Substitutions in a minibinder against a cyanobacterial MpsC domain protein

The target was the Na+-translocating membrane potential-generating system MpsC domain-containing protein from Cyanobacteriota.

Target sequence: MTKAANFTLKELEQKILQCIQKLYVDLLGHQPQQVSCQLVDKTLTVLIEDSITQPEQILVNSGKQDLVKQVRSNIHVAVESRLRANIEEIVGVAVTDLFADSTLDTRRTSIVAILATAPHTVESN

Starting minibinder, the first reference: NDGLSPGERGAKERVRQTPMRAYRFGIKALKKALRTFKQELREAPKADGKRRRQLRHHIRVVSNWIRFNERKLRELQN

Backbone model:
């Protein structure tokens, strides 16, 4: 029996939300304005508002697009790697795919994680 | 020491190594940006105080972020 079997769907979503906020502070030194997530069947969808750090914004505004791509590609891989592991621990099933993309103009990041199976939760069936 | 199977130990090490590699490459990119801003400051006309103040601010922000990421990298190495 997995740890997730003792939590409601809403409780799992809250744990994931809090995990993402902590990862941003711990790994990027940045507090996002709002994180929302929804878990439906095997699909976890996350939206992160104000997800772009100040140094990244400076590079964008200074026209250093190649360096922004390098910074985002490398540093955000660390966030995504830790996020995958933490999601698996929270929901008790493997993550088979994780997609992430950002819009720098609106400072948003979207993440979609596909789980191997729907997590077992109380009252969610 | 950790009680994990060989496969579980390998997976745990890959999770740690991936962030370390990402921090190393990210720090390198930030240092390149820092050198670029410093060069722009050297080339900026002395009379253009607004531009020079902006560049000094950018240098400070990027330098602080490099220091933050270097600390995170050292934490992962230990």
């Amino acid at each position: 029996m997995t740890k997730a079997a003792n939590f409601t769907l809403k409780e799992l979503e809250q744990k994931i939300l809090q995990c993402i906020q902590k990862l941003y502070v711990d790994l990027l030194g940045h507090q996002p304005q709002q994180v929302s997530c929804q878990l439906v069947d095997k699909t976890l969808t996350v939206l992160i508002e104000d997800s772009i750090t100040q140094p990244e914004q400076i590079l964008v505004n200074s026209g250093k697009q190649d360096l922004v791509k390098q910074v985002r590609s490398n540093i955000h891989v660390a966030v995504e790697s830790r996020l995958r592991a933490n999601i698996e621990e929270i929901v008790g099933v493997a993550v088979t795919d994780l997609f992430a993309d950002s819009t720098l103009d609106t400072r948003r990041t979207s993440i979609v994680a596909i789980l191997a199976t729907a997590p077992h939760t109380v009252e969610s069936n | 020491n950790d009680g994990l199977s060989p496969g579980e130990r390998g997976a745990k090490e890959r999770v740690r190594q991936t962030p370390m590699r990402a921090y190393r490459f990210g720090i390198k990119a930030l240092k390149k940006a820092l050198r670029t801003f410093k060069q722009e400051l050297r080339e900026a006309p002395k009379a253009d105080g607004k531009r020079r103040r902006q560049l000094r601010h950018h240098i400070r922000v990027v330098s602080n972020w490099i220091r933050f990421n270097e600390r995170k990298l050292r934490e992962l190495q230990n």

All structures and binding outcomes described here came from computation, and none was measured.

1. With F37->S/F68->L in the binder, predicted binding fell. F37, on the binder's first helix, had rested against target I58, L59, S62 and K64, while F68, on the second, had covered target L27, L28 and G29. The variant could not be placed reliably on the target. Shrinking two aromatic side chains probably cost hydrophobic packing, though neither substitution could be blamed alone, and neither was kept.

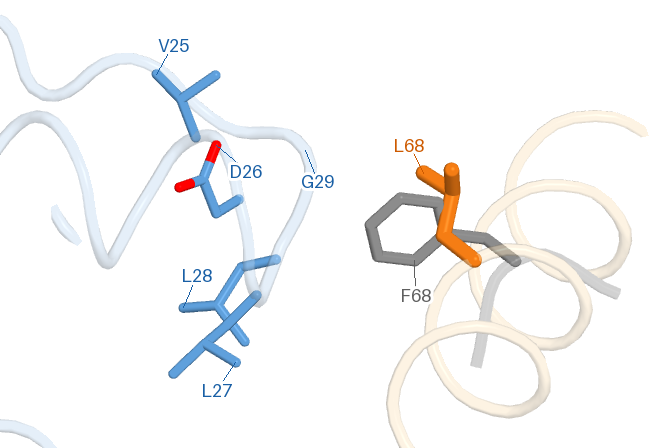
Binder F68->L, with the old side chain in gray, the new one in orange and target V25 through G29 in blue. The close-ups each come from a single predicted structure, whose polar contacts are dashed; only those that persist from model to model count as bonds in the text.

2. W65->D sent predicted affinity sharply up. The tryptophan, on the second helix, had touched target T53, P55, E56, V71 and I75, whereas the aspartate kept only P55. Elsewhere, binder A22 gained target V77, while binder P19 and F25 loosened from target A78 and N74, respectively. The contacts did not readily explain the gain, although removing a bulky ring may have let the helices settle better. This variant became the reference.

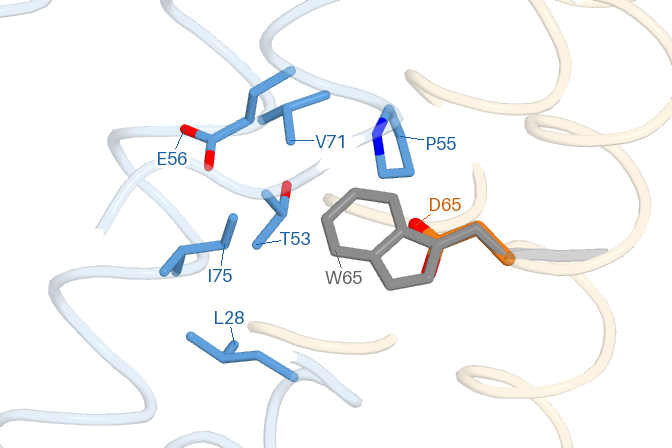
Binder W65->D among target T53, P55, E56, V71 and I75.

3. Once E40->K was introduced, binding was expected to drop far below that of the reference. Binder E40, on the first helix, had formed a salt bridge with target K64, and with lysine there no dependable complex emerged. The likely cause was that an attractive pair had become two neighboring positive charges. The glutamate stayed.

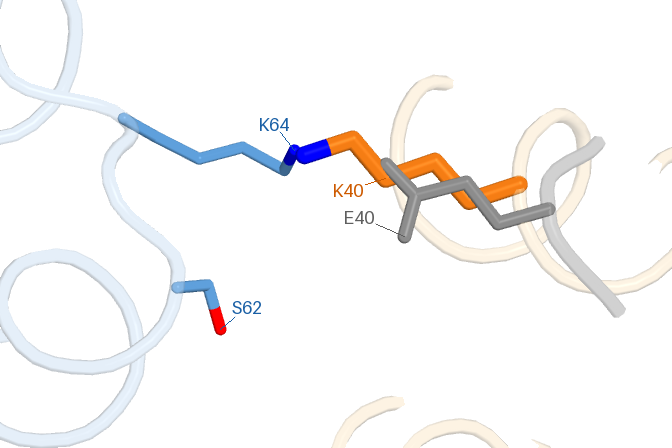
Binder E40->K laid onto the reference pose, beside target S62 and K64.

4. With F25->K/A33->I in place, modelled binding fell steeply. Both first-helix residues had made only glancing contact, F25 with target N74 and A33 with target L59 and L67, yet the variant had no well-defined binding mode. A light contact need not mean spare room, so isoleucine may have crowded the leucines, but its effect could not be separated from that of the new charge. The pair was dropped.

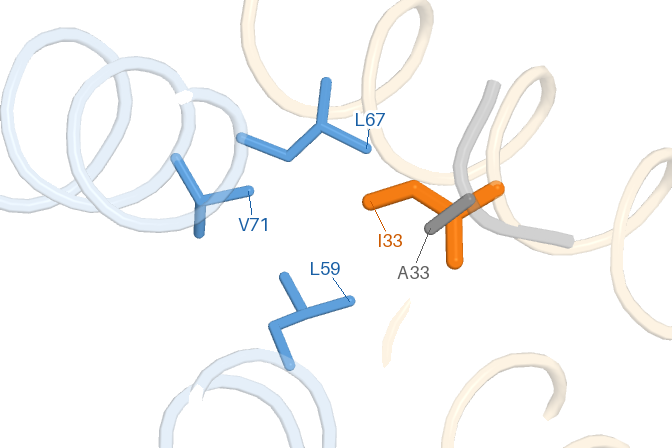
Binder A33->I near target L59, L67 and V71.

5. For V61->F, predicted affinity was far down. Binder V61, on the second helix, had nestled against target Q54, P55 and I58, and the phenylalanine version could not be positioned with confidence. Both side chains are hydrophobic, so the ring was probably too large for a site that accommodated a compact valine. The reference was unchanged.

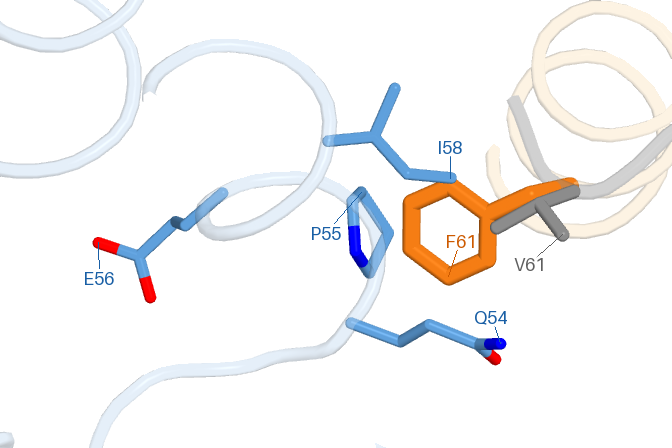
Binder V61->F superimposed on the reference pose, with target Q54, P55, E56 and I58.

6. The A29->M variant was expected to bind more weakly than the reference. Methionine at this first-helix position lay against target Q70, just as alanine had, while binder L30 lost its packing against target V71. The longer side chain thus found no new partner and apparently disturbed a hydrophobic contact next door. Alanine was retained.

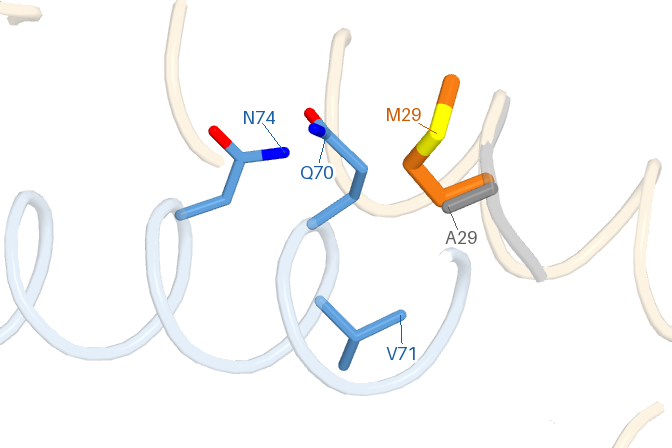
Binder A29->M beside target Q70, V71 and N74.

7. With A33->Y in place, computed binding fell heavily. The alanine had only grazed target L59 and L67, and the tyrosine variant gave no trustworthy arrangement of the two chains. Because this substitution came alone, it supported the suspicion from variant 4 that binder position 33 had little room for a large side chain. It was not carried forward.

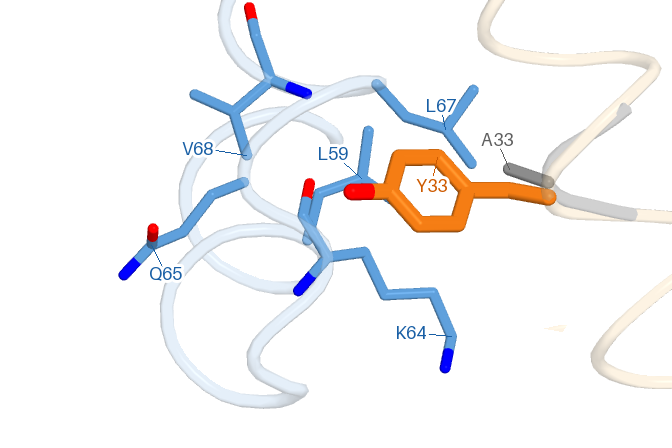
Binder A33->Y laid onto the reference pose, among target L59, K64, Q65, L67 and V68.

8. G26->I moved predicted affinity far up. Glycine, on the first helix, had scarcely reached target N74, whereas isoleucine packed against V71, N74 and I75. The adjacent binder F25 also regained its packing with target N74 and made a backbone hydrogen bond to target Q70. Isoleucine plausibly filled an empty, largely hydrophobic space, and replacing a flexible glycine may also have steadied the helix. The reference now carried G26->I/W65->D.

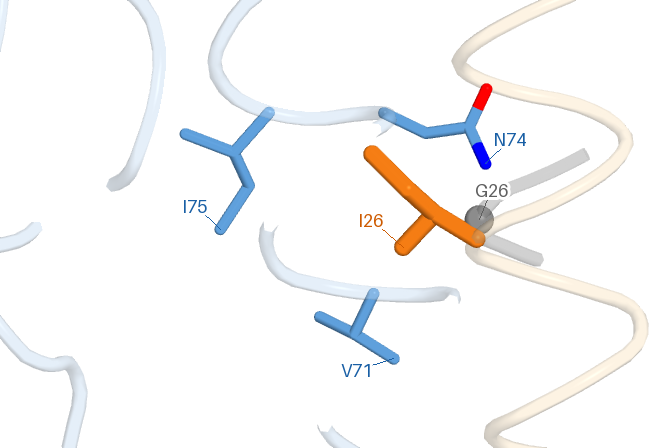
Binder G26->I with target V71, N74 and I75.

9. Once V61->E was made, binding was expected to be much weaker than in the new reference. Valine had still been seated against target Q54, P55 and I58, but no reliable placement was found with glutamate. Pressing a carboxylate against proline and isoleucine would strip away its water without offering a countercharge, which probably accounted for the loss. Valine stayed.

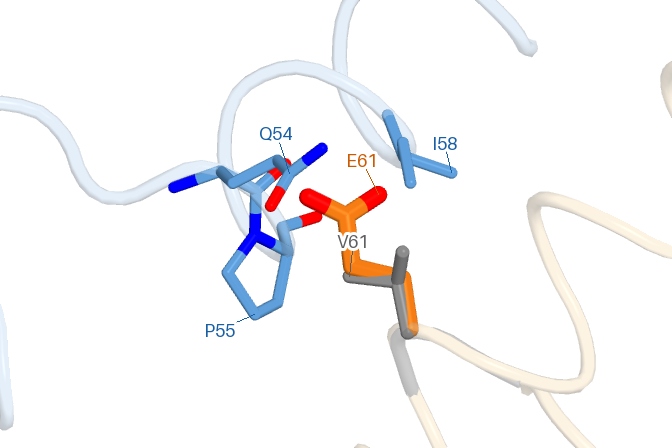
Binder V61->E overlaid on the reference pose, next to target Q54, P55 and I58.

10. With A47->D in place, predicted binding stayed level. This residue sat in a binder loop and had no persistent contact with the target as either alanine or aspartate. A charge pointing into solvent would presumably matter little to the interface, and the reference was left as it was.

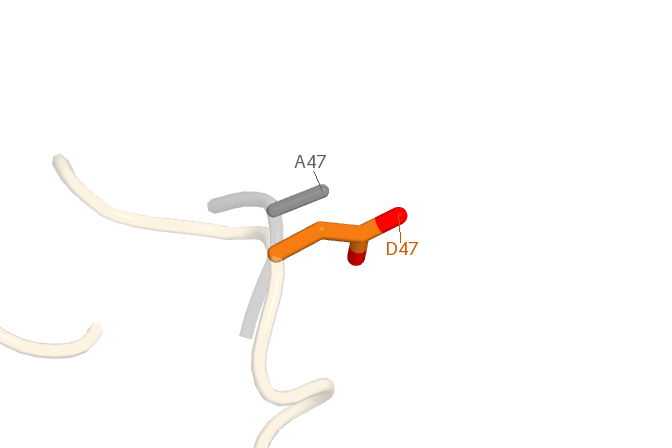
Binder A47->D, with no target residue near enough to be drawn.

11. For Y23->F/T36->I, both on the first helix, predicted affinity was flat. Phenylalanine preserved the packing of binder Y23 against target A78 but, lacking the hydroxyl, lost the hydrogen bond to the backbone of target L27. Binder T36 had leaned on target K64, while isoleucine only brushed K64 and L67. Neither original interaction seemed essential, although opposing effects could have cancelled. The pair was not adopted.

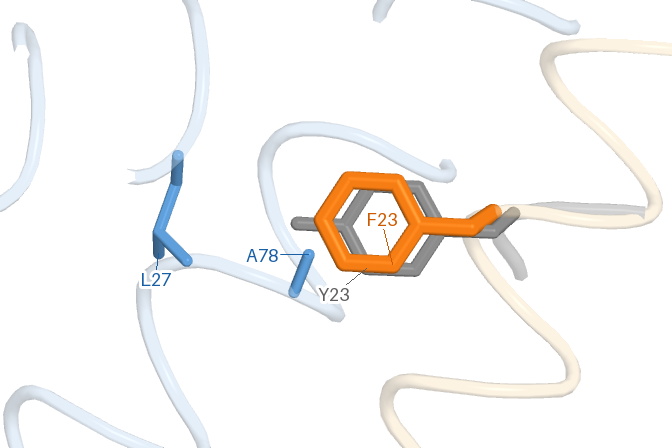
Binder Y23->F with target L27 and A78.

12. The F25->L/A33->I variant was expected to bind far less well than the reference. Binder F25 had contacted target N74 and hydrogen-bonded through its backbone to Q70, and binder A33 had lightly touched target L59, K64 and L67. No convincing complex remained, and the pair was discarded. The substitution shared with variant 4 was A33->I, which again suggested crowding at that position without isolating it.

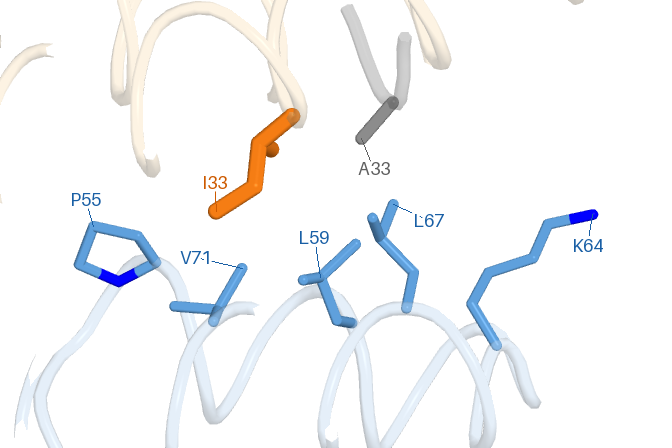
Binder A33->I among target P55, L59, K64, L67 and V71.

13. With H58->T in place, modelled binding dropped sharply. Binder H58, on the second helix, had lain against target I58, and the threonine variant's position on the target was uncertain. That contact alone was a thin explanation for so large a loss. Threonine branches close to the backbone and is a relatively poor helix former, so its own shape may have been the trouble. Histidine was kept.

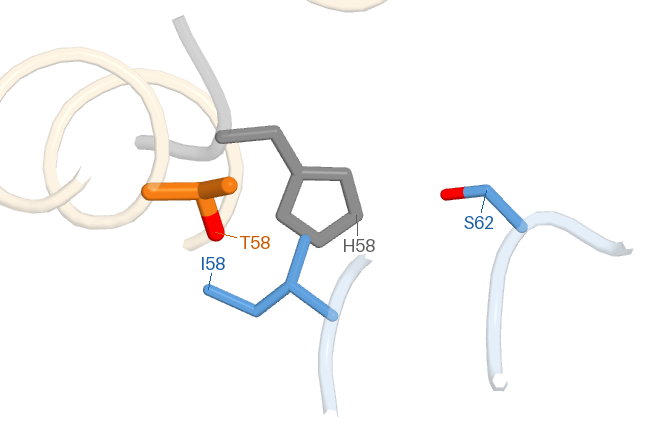
Binder H58->T near target I58 and S62.

14. V61->N took predicted affinity a long way down. In place of valine's fit against target Q54, P55 and I58, there was again no settled binding mode. Asparagine is uncharged and close to valine in size, so bulk and charge could not explain every loss here. Together with variants 5 and 9, this suggested that the site needed a side chain both compact and nonpolar. The reference stood.

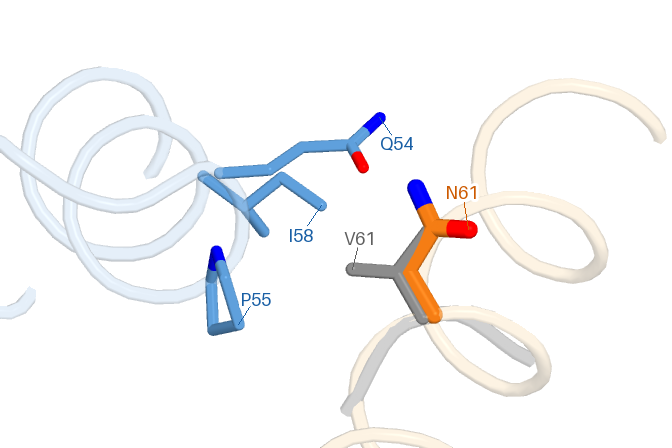
Binder V61->N laid onto the reference pose, beside target Q54, P55 and I58.

15. Once P19->L/F25->G was introduced on the first helix, binding was expected to increase over the reference. Proline had only skimmed target A78 and S81, whereas leucine packed against A78 and R82. Glycine gave up the contact with target N74 but kept the backbone hydrogen bond to Q70, which needs no side chain. Binder T18 gained target S81, while binder Y23 and I26 lost their packing with target A78 and V71, respectively. Leucine's longer reach and better fit to a helix may have helped, but neither substitution was tested alone. Both entered the reference.

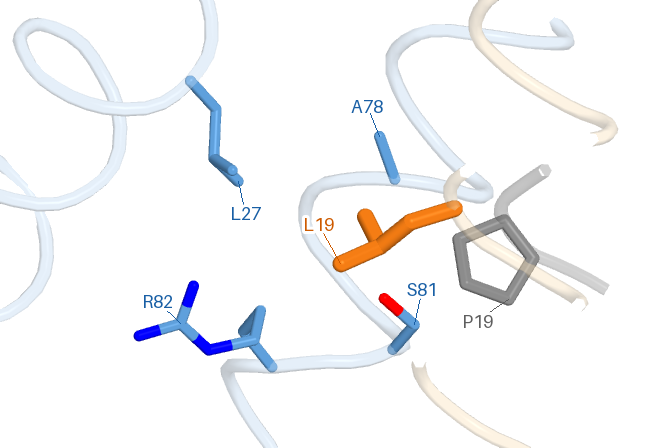
Binder P19->L with target L27, A78, S81 and R82.

16. With I26->M/H58->A in place, computed binding held about level. Methionine kept target N74 but lost I75, and alanine made only faint contact with target I58, where histidine had packed. Unless the methionine compensated, the histidine ring was dispensable, which suggested that the loss in variant 13 had more to do with adding threonine than with removing histidine. Neither substitution was taken forward.

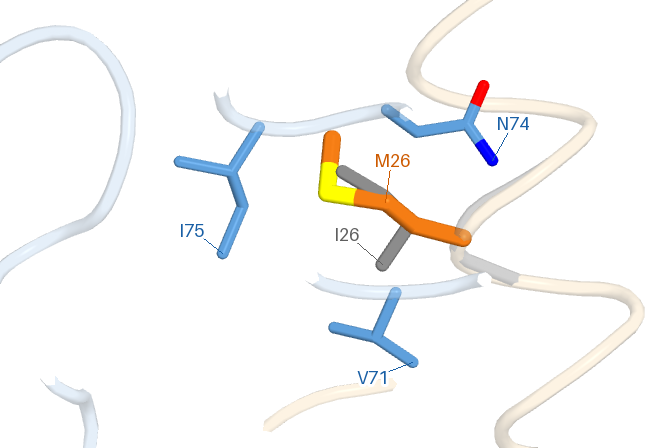
Binder I26->M beside target V71, N74 and I75.

17. For A33->V, predicted affinity was down. Valine packed against target L59 and L67, which alanine had hardly reached, but binder T36 lost its contact with target K64. Even this small enlargement may have wedged the helices apart. The loss was milder than with tyrosine or either isoleucine-containing pair, consistent with a tight space, and alanine stayed.

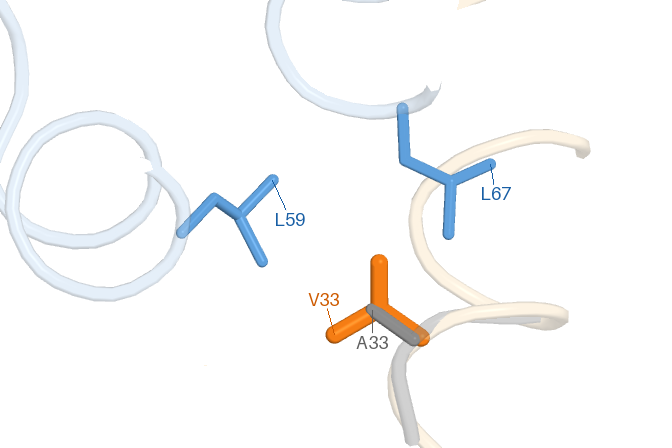
Binder A33->V with target L59 and L67.

The best design overall was variant 15, which carried P19->L/F25->G/G26->I/W65->D. It had a confidently modelled interface and was predicted to bind far better than the start.

Final sequence: NDGLSPGERGAKERVRQTLMRAYRGIIKALKKALRTFKQELREAPKADGKRRRQLRHHIRVVSNDIRFNERKLRELQN

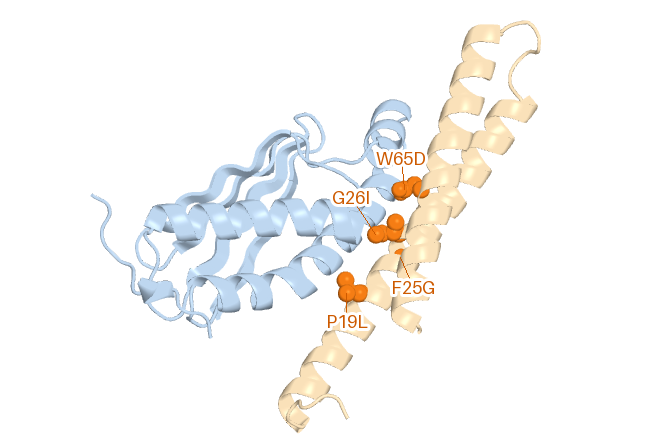
The whole final complex, with the target in pale blue, the binder in pale orange and the side chains that differ from the start as orange spheres.

On the binder's first helix, the predictions favored a sizeable aliphatic residue at position 26, facing target N74 and I75, and an acidic residue at 40, opposite target K64. Leucine at 19, against target A78 and R82, was favored together with glycine at 25. Binder positions 29 and 33 did best as alanine, the latter apparently fitting a narrow gap beside target L59 and L67. On the second helix, the predictions favored compact, nonpolar valine at 61, against target Q54, P55 and I58, and aspartate over tryptophan at 65. The binder's aromatic F37 and F68, covering the target patches around L59 and L28, looked worth keeping, although they were only changed together.

The predictions argued against enlarging binder positions 29 or 33, reversing the charge at 40, placing threonine at 58, or putting a bulky or polar residue at 61. They tolerated a charge at loop position 47 and the paired substitutions at 23 and 36. Overall, they favored side chains sized to the available space, since extra contact accompanied better predicted binding at 26 but worse at 33 and 65.